User: One residue stands out here: a phenylalanine on the nanobody's second CDR loop, lying against isoleucine, threonine, serine, valine and leucine side chains of its target, the Clostridium large ribosomal subunit protein bL25. I'd like to take the mutations around it one variant at a time. These are the sequences, each numbered straight along its chain.
Target, bL25: MSNLKFNVSERLSNEKAKEIRQNGQVPCVIYGVDLEEAISAKIKKTDLLNLISSNTSSSLIPLSFNGKTKTCVVKELQKDTYGKVMHVDFQAVNKSDVLKLKLPVTFFGHDNLDIKKLILETFSPELELQGVASKMPETLDFNVENLNLDDKILAKDIKLPKGISLTSDPEILLAIVANLSNAPEDSETVEAAEAIVSEEA
Starting nanobody: EVQLVESGGGLVQPGGSLRLSCTASGMKGIILEMGWYRQAPGNQRELAATILSRFFMFYADSVKGRFTISRDKNTVYLQMNSLKPEDTAVYYCHLELLDPDGDEEEYWGQGTQVTVSS

Here is the predicted structure of the unmutated complex.
Amino acid sequence: MSNLKFNVSERLSNEKAKEIRQNGQVPCVIYGVDLEEAISAKIKKTDLLNLISSNTSSSLIPLSFNGKTKTCVVKELQKDTYGKVMHVDFQAVNKSDVLKLKLPVTFFGHDNLDIKKLILETFSPELELQGVASKMPETLDFNVENLNLDDKILAKDIKLPKGISLTSDPEILLAIVANLSNAPEDSETVEAAEAIVSEEA
Amino acid sequence: EVQLVESGGGLVQPGGSLRLSCTASGMKGIILEMGWYRQAPGNQRELAATILSRFFMFYADSVKGRFTISRDKNTVYLQMNSLKPEDTAVYYCHLELLDPDGDEEEYWGQGTQVTVSS
């Protein structure tokens, strides 16, 4: 059984973010339950990468600071325009707290749509959920392999664990199956075709 | 050894849609991040959209609400809706691996042209 803790260390008031990053660390902040003030901290980049590789935005993560452990979620990761991770927000929570979190919807099975010359047009890829922190799903997955032209995926179509409710509008359109515009074979070989040669295959 | 197979680029009118895909193969380790960076003429390559560990999504401000990134196993998709002339660029698939020793390795595709022109 893994009982991994992720160590964060105190960020001194005179430490500049650039210096922290040059030393292989990422500035972070911890805020939330049972904290009077936000804690300014830093985390080793390697620890952050390990944390991210094994967890989702709903995962409960034990952070260690000054010998004390706080249960947190990763609230936000910030990147610059060149893809460099600049900052991490951790929100401290109790496992029994009722939380509202946004989770991405992950669609899978696209290969079957490609074979049918169909694509999945996606719109609002995140849903807001409410429930006990320890019971939040780590992922929201939807299989699109058997969908056909003009099929729609609404927020209400996503299955949720017992005790977890959707707070987003259940009629929000997440995705729709559409024709593949300017099929790849046409887009590589023609200058400006508005339609493929075979319309109804 | 590591291969990135890109598809989906092309010419489209403003307001149109395109879907990019990129499939990675031949890797050792765990896919940490996949996505696209873009480079317009005369500019530096910059992040367009990436997905870290399948769950943490990053979008450039200029594409938020119009682009949606998703990942299915070793394939990443970028759905680009409501395309604008400003989106014209070469889009490069980006792959970042975390090997078993914790070292980062990154790979780039050859790039696919997206042109939005009236």

Expert: Everything said here about structure and binding is computed, not measured. The phenylalanine is the binder's Phe56, packed on target Ile52, Thr56, Ser57, Val74 and Leu77. Nearby, the binder's Phe58 packs on Leu77 and Lys79, its Glu33 pairs with Lys79, and its Glu104 pairs with Lys45.

User: Start with F56S + L98R. Phe56 has the contacts you list, and Leu98, in CDR3, grazes target Leu49, Asn50 and Ser53. What happens?

Expert: Computed binding goes down sharply, so the starting design stays the running best. The model finds no reliable placement for either new side chain. Serine is small and polar, so it probably can't replace the greasy surface of Phe56, though L98R may share the blame.

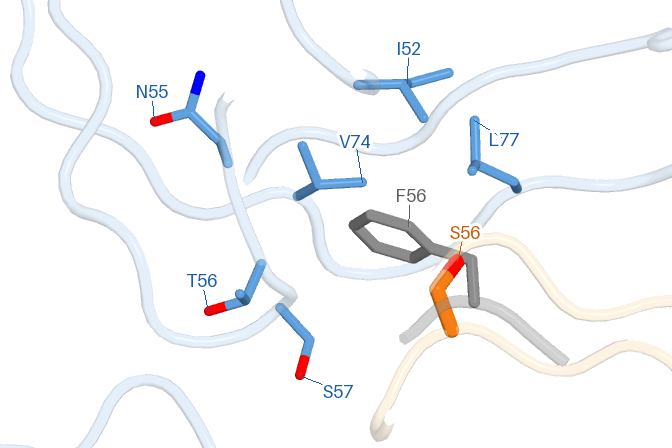
F56S, with the old side chain gray, the new one orange and target residues Ile52, Asn55, Thr56, Ser57, Val74 and Leu77 blue, laid onto the earlier design's pose. Dashes in these pictures mark polar contacts in a single prediction; a bond that most other predictions lack is treated as absent in the text.

User: Next, S53N + L98F. The binder's Ser53, in CDR2, hydrogen-bonds to the backbone of target Ile52 and packs on it, and Leu98 is as before. Does more bulk help?

Expert: The variant is inferior by the score, by a plain margin, and the start is kept. Neither Asn53 nor Phe98 gets a dependable pose. Both are larger than what they replace, so crowding is a possible cause, but the two effects can't be separated.

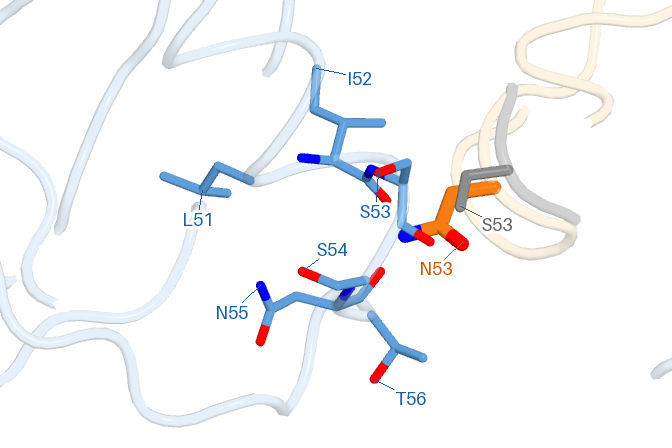
S53N beside target residues Ile52, Ser53 and Asn55, laid onto the earlier design's pose.

User: What about F56M + F58V + E104R? That touches both phenylalanines, plus Glu104, which forms a salt bridge with target Lys45 and packs on Leu49.

Expert: This one is predicted to bind far worse, and the running best doesn't change. No trustworthy contacts can be read for the three new residues. The clearest suspect is charge: Arg104 would put a positive group where Glu104 met a positive lysine.

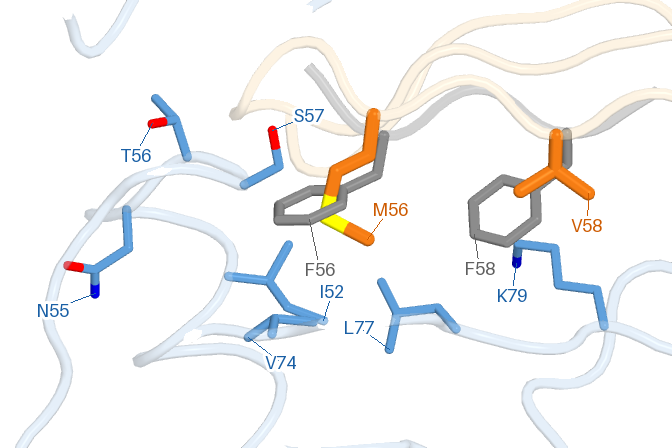
F56M and F58V near target residues Ile52, Val74, Leu77 and Lys79, laid onto the earlier design's pose.

User: Then L52P + F58L. Leu52, in CDR2, packs on target Ile52, and Phe58 on Leu77 and Lys79. Both replacements are still nonpolar.

Expert: The modelled interface deteriorates badly, so neither mutation is carried forward. The model can't place the new residues with confidence. Proline restricts the backbone, which may disturb the loop, while leucine gives up the aromatic ring of Phe58; either could matter.

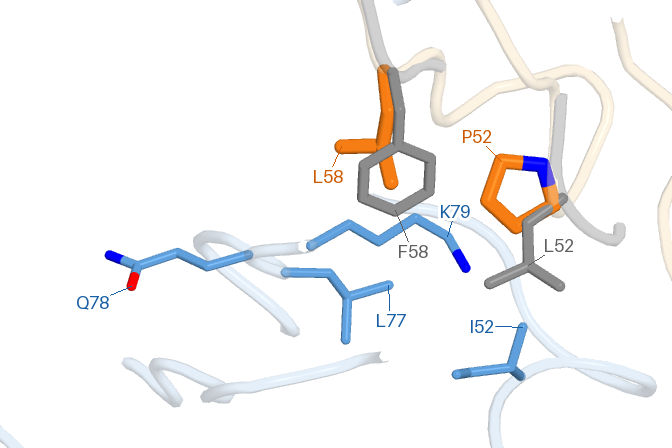
L52P and F58L near target residues Ile52, Leu77 and Lys79, laid onto the earlier design's pose.

User: Try L32A + F56L. Leu32, in CDR1, packs on target Leu49, and Phe56 has its five contacts.

Expert: Computed binding hardly moves, and the start remains the running best. Ala32 only brushes Leu49 and Ser53, while Leu56 keeps Ile52 and Val74 but loses Thr56, Ser57 and Leu77. Leucine is still greasy, which probably preserves enough of the packing.

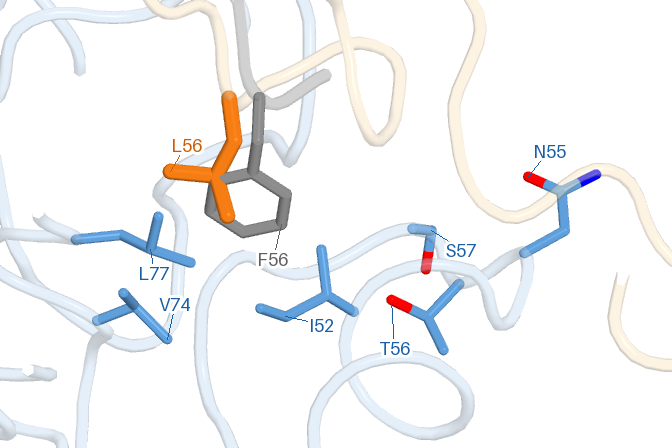
F56L against target residues Ile52, Thr56, Ser57, Val74 and Leu77.

User: Now T50S + Y59F, two light trims in CDR2. Thr50 lightly touches target Lys79, and Tyr59 lightly touches Pro125.

Expert: By the score this variant is level with the running best, which stays in place. Ser50 keeps its faint touch on Lys79, and Phe59 has no steady contact. Since the old residues contributed little contact, a small effect is unsurprising.

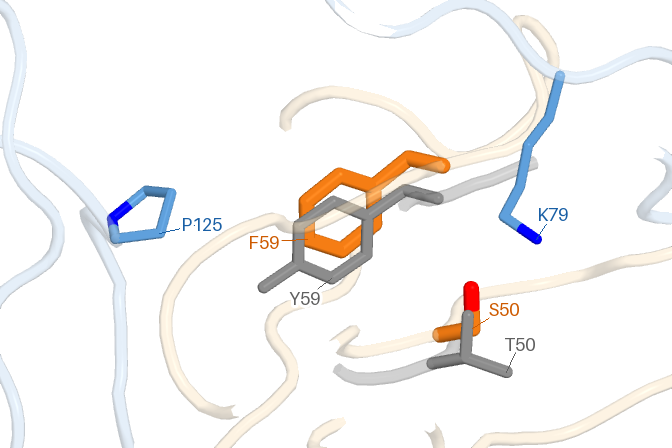
T50S and Y59F near target residues Lys79 and Pro125.

User: Next, L32A + M57R + E106H. Leu32 packs on Leu49, Met57 in CDR2 packs on target Pro104, and Glu106 in CDR3 has no steady contact.

Expert: The variant is predicted to bind better, so all three mutations carry forward in a new running best. Ala32 still packs on Leu49, Arg57 only skims Pro104 and Val105, and His106 touches nothing steadily. Framework residue Arg19 gains a hydrogen bond to the backbone of Leu120. These contacts don't clearly explain the gain, and no single mutation can claim it.

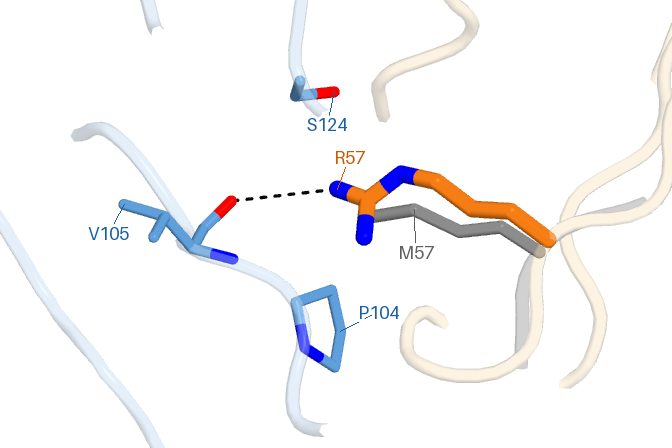
M57R near target residues Pro104, Val105 and Ser124.

User: On that design, F55N + L98M. The binder's Phe55 packs on target Thr56, Pro104 and Thr139, and Leu98 now packs on Thr46, Leu49 and Asn50.

Expert: The score puts it plainly below the running best, which is kept. Yet Asn55 hydrogen-bonds to both the side chain and backbone of target Ser57, and Met98 holds all three of Leu98's contacts. The pose shifts as well. Perhaps the new polar contacts don't make up for the lost aromatic surface.

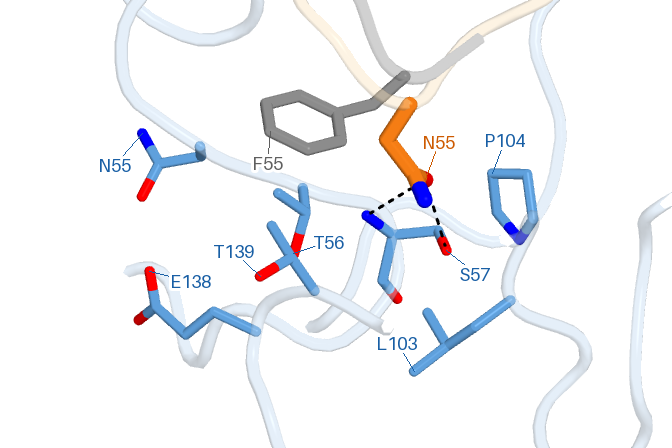
F55N near target residues Thr56, Ser57, Pro104 and Thr139.

User: T50Y + F55W + F56V, then: one much larger residue, one larger aromatic and one smaller nonpolar. Thr50 grazes Lys79, Phe55 is as before, and Phe56 packs on Ile52, Ser57 and Val74.

Expert: Computed binding drops a long way, and nothing is carried forward. None of the three new side chains has a believable placement. Tyr50 may be too bulky for its spot, or Val56 too short, but this variant alone can't say which.

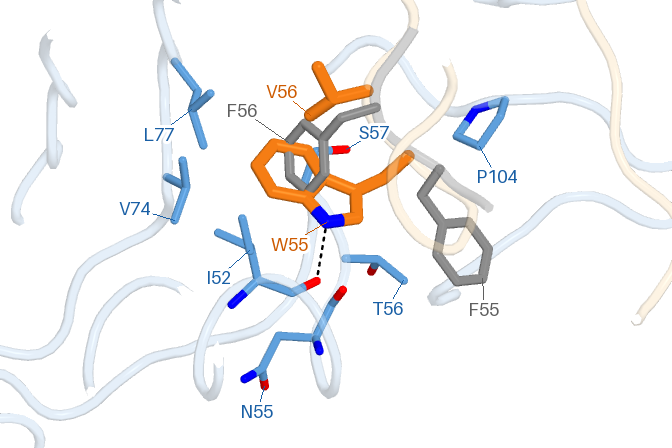
F55W and F56V near target residues Ile52, Thr56, Ser57, Val74 and Pro104.

User: How about S53T + F58L? Ser53 still hydrogen-bonds to the backbone of Ile52, and Phe58 packs on Leu77, Gln78 and Lys79.

Expert: It is inferior by the score, and heavily so; the running best stands. The contacts of Thr53 and Leu58 can't be modelled with confidence. F58L also appeared in the failed pairing with L52P, so the loss of the ring is again a plausible cause, though still not an isolated one.

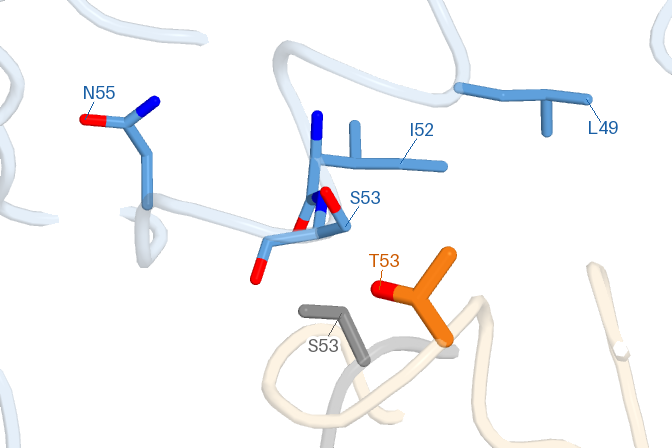
S53T near target residues Leu49, Ile52, Ser53 and Asn55.

User: A32D + S53A puts a charge in CDR1 and removes a hydroxyl in CDR2. Ala32 packs on Leu49, and Ser53 bonds to and packs on Ile52.

Expert: The modelled interface gets plainly worse, and both mutations are dropped. Asp32 merely skims Leu49 and Ser53, while Ala53 packs on Ile52 without the hydrogen bond. A charge facing greasy Leu49 is a likely problem, but the lost hydrogen bond could count too.

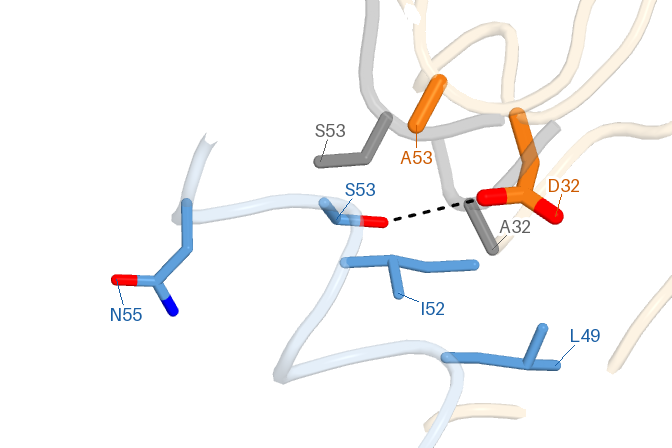
A32D and S53A near target residues Leu49, Ile52, Ser53 and Asn55.

User: Next, F55W + F56L. Phe55 packs on Thr56, Pro104 and Thr139; Phe56 packs on Ile52, Ser57 and Val74.

Expert: Computed binding goes up, and the pair joins the running best. Trp55 packs on Ile52, Asn55, Thr56, Ser57, Val74 and Pro104, and its side chain hydrogen-bonds to the backbone of Ile52 and Asn55. Leu56 moves to Leu77. The larger aromatic surface of tryptophan probably helps, though the two mutations were made together.

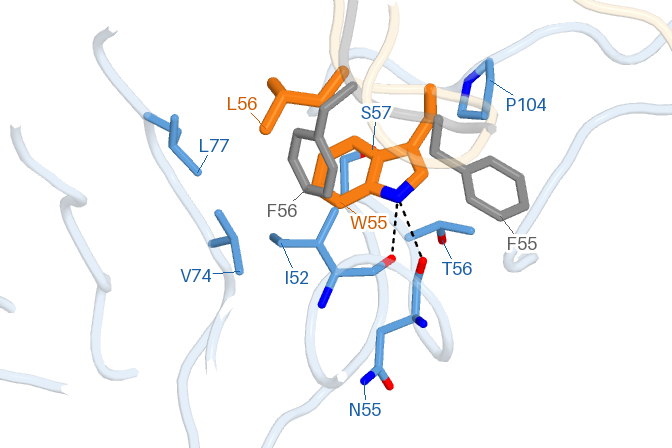
F55W and F56L near target residues Ile52, Asn55, Val74, Leu77 and Pro104.

User: From there, W55F + L98V. Trp55 has the wide contacts you just gave, and Leu98 packs on Leu49 and Asn50.

Expert: The variant is predicted to bind much worse, so Trp55 and Leu98 stay. Neither replacement settles into a dependable pose. Both are smaller than the residues they replace, so lost packing is the natural inference, with the shares unknown.

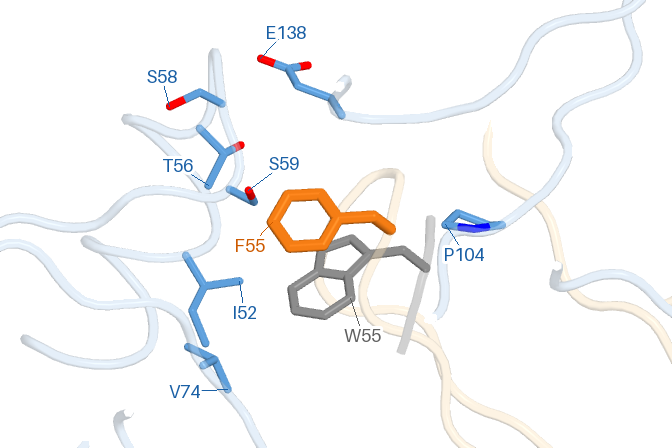
W55F near target residues Ile52, Thr56, Val74, Pro104 and Glu138.

User: L52F + L56G makes one neighbor bigger and strips the other. Leu52 packs on Ile52, and Leu56 on Leu77.

Expert: By the score it falls far short, and the running best is unchanged. Phe52 reaches more of the target, packing on Leu49, Ile52, Leu77 and Lys79, but Gly56 has no steady contact. Trp55 also loses its hydrogen bond to the backbone of Ile52. Losing the side chain at 56 probably hurts, and the extra contacts of Phe52 don't rescue the variant.

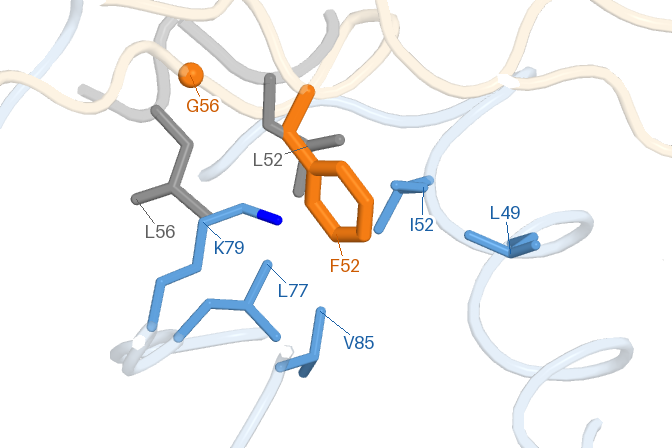
L52F and L56G near target residues Leu49, Ile52, Leu77 and Lys79.

User: S53G + G102N next. Ser53 hydrogen-bonds to the backbone of Ile52, and Gly102, in CDR3, barely reaches Thr46.

Expert: The modelled interface improves, and both mutations are carried forward. Gly53 gives up the hydrogen bond and only grazes Ile52 and Ser53, while Asn102 hydrogen-bonds to Thr46 and Asn50. The pose shifts, and Leu56 now also packs on Ile52. The polar side chain of Asn102 is a likely contributor, but S53G came with it.

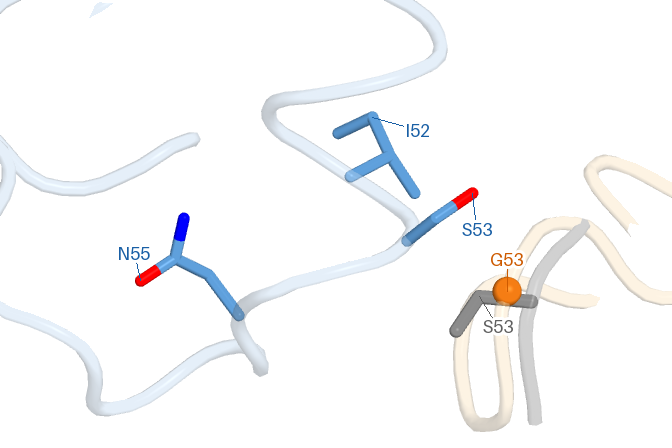
S53G near target residues Ile52, Ser53 and Asn55.

User: Does a greasy residue suit position 53 now? Take G53I + L98M, where Gly53 grazes Ile52 and Ser53, and Leu98 packs on Thr46, Leu49 and Asn50.

Expert: Computed binding falls steeply, so Gly53 and Leu98 are retained. The model gives no reliable contacts for either new residue. Isoleucine is far bulkier than glycine, so crowding at 53 is a reasonable guess.

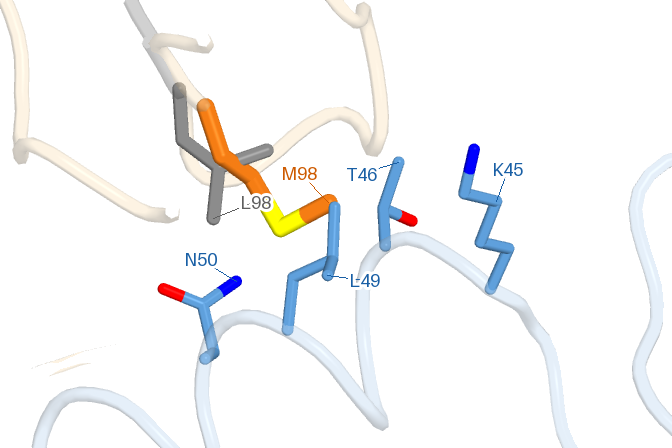
L98M near target residues Lys45, Thr46, Leu49 and Asn50, laid onto the earlier design's pose.

User: And G53W + E104L? Glu104 pairs with Lys45 and packs on Lys45, Thr46 and Leu49.

Expert: It is predicted to bind far worse, and the running best holds. Trp53 packs on target Ser53 and hydrogen-bonds to its backbone. Leu104 keeps all the packing of Glu104 but loses the salt bridge. The missing charge is a plausible reason, although Trp53 and a shifted pose complicate the picture.

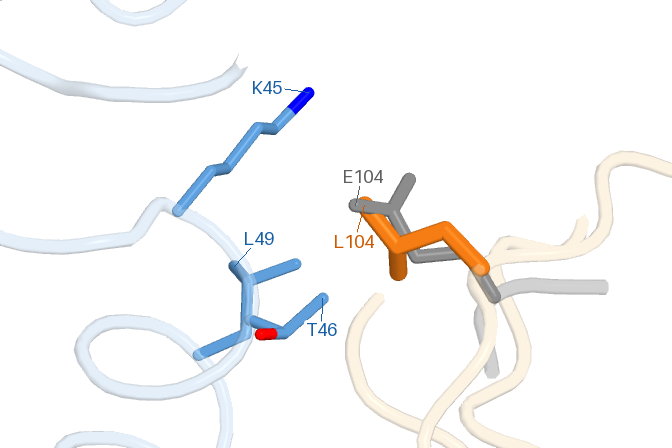
E104L near target residues Lys45, Thr46 and Leu49.

User: Then I30K + G53D + R57L. Ile30, in CDR1, grazes Asn50 and Ser53; Gly53 is as before; Arg57 packs on Pro125.

Expert: The score drops a great deal, and none of the three is kept. Lys30 hydrogen-bonds to the backbone of Ser53 and packs there, as does Asp53 by packing alone, while Leu57 moves to Glu126. The pose shifts, Asn102 loses its bond to Asn50, and Glu104 no longer packs on Thr46 or Leu49. The damage to those CDR3 contacts may explain the fall, but not which mutation causes it.

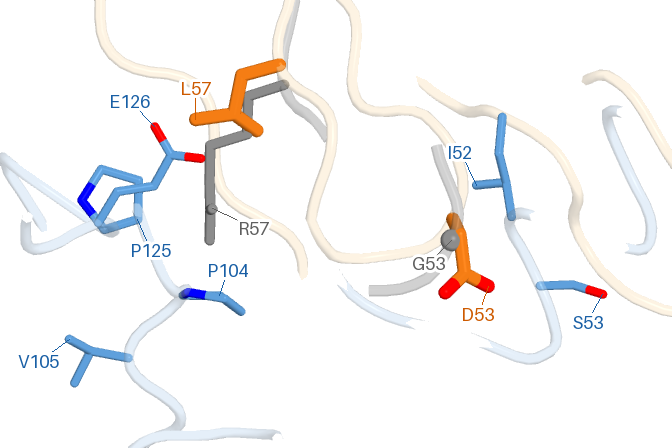
G53D and R57L near target residues Ile52, Ser53, Pro125 and Glu126.

User: So which design comes out on top, and what does this target want from a binder?

Expert: The overall best is the design carrying L32A + S53G + F55W + F56L + M57R + G102N + E106H, predicted to bind far better than the start.
Final nanobody: EVQLVESGGGLVQPGGSLRLSCTASGMKGIIAEMGWYRQAPGNQRELAATILGRWLRFYADSVKGRFTISRDKNTVYLQMNSLKPEDTAVYYCHLELLDPDNDEEHYWGQGTQVTVSS

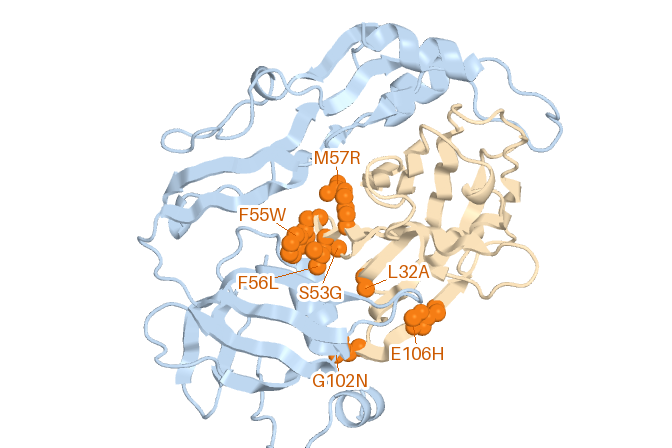
The whole final complex, with the target pale blue, the binder pale orange and the side chains that differ from the start shown as orange spheres.

User: Which positions carry the interface, and what should I avoid?

Expert: The predictions favor a greasy CDR2 face against Ile52, Val74, Leu77 and Pro104 of the target. Position 55 wants a large aromatic, with tryptophan the best seen. Position 56 accepts leucine, while serine, methionine, valine and glycine all sit in losing variants, always with partners. Phe58 and Leu52 are best left alone, since every variant changing them does far worse, again never singly.

Around target Lys45, keep a negative charge at 104: arginine and leucine both go with large losses. Leu98 also looks worth keeping, as all five variants that change it lose, and Asn102 adds polar contacts to Thr46 and Asn50. Glu33, never varied, pairs with Lys79.

At 53, glycine is favored on the present design. Bulky or charged replacements for it accompany steep losses, but size isn't the whole story, because alanine also lost when paired with A32D. At 32, a small nonpolar residue suits Leu49 better than a charge appears to. Arg57 belongs to the best design, though its own contribution is unproven. Above all, a new contact is no guarantee: Asn55, Phe52 and Trp53 all gained some in variants that scored worse.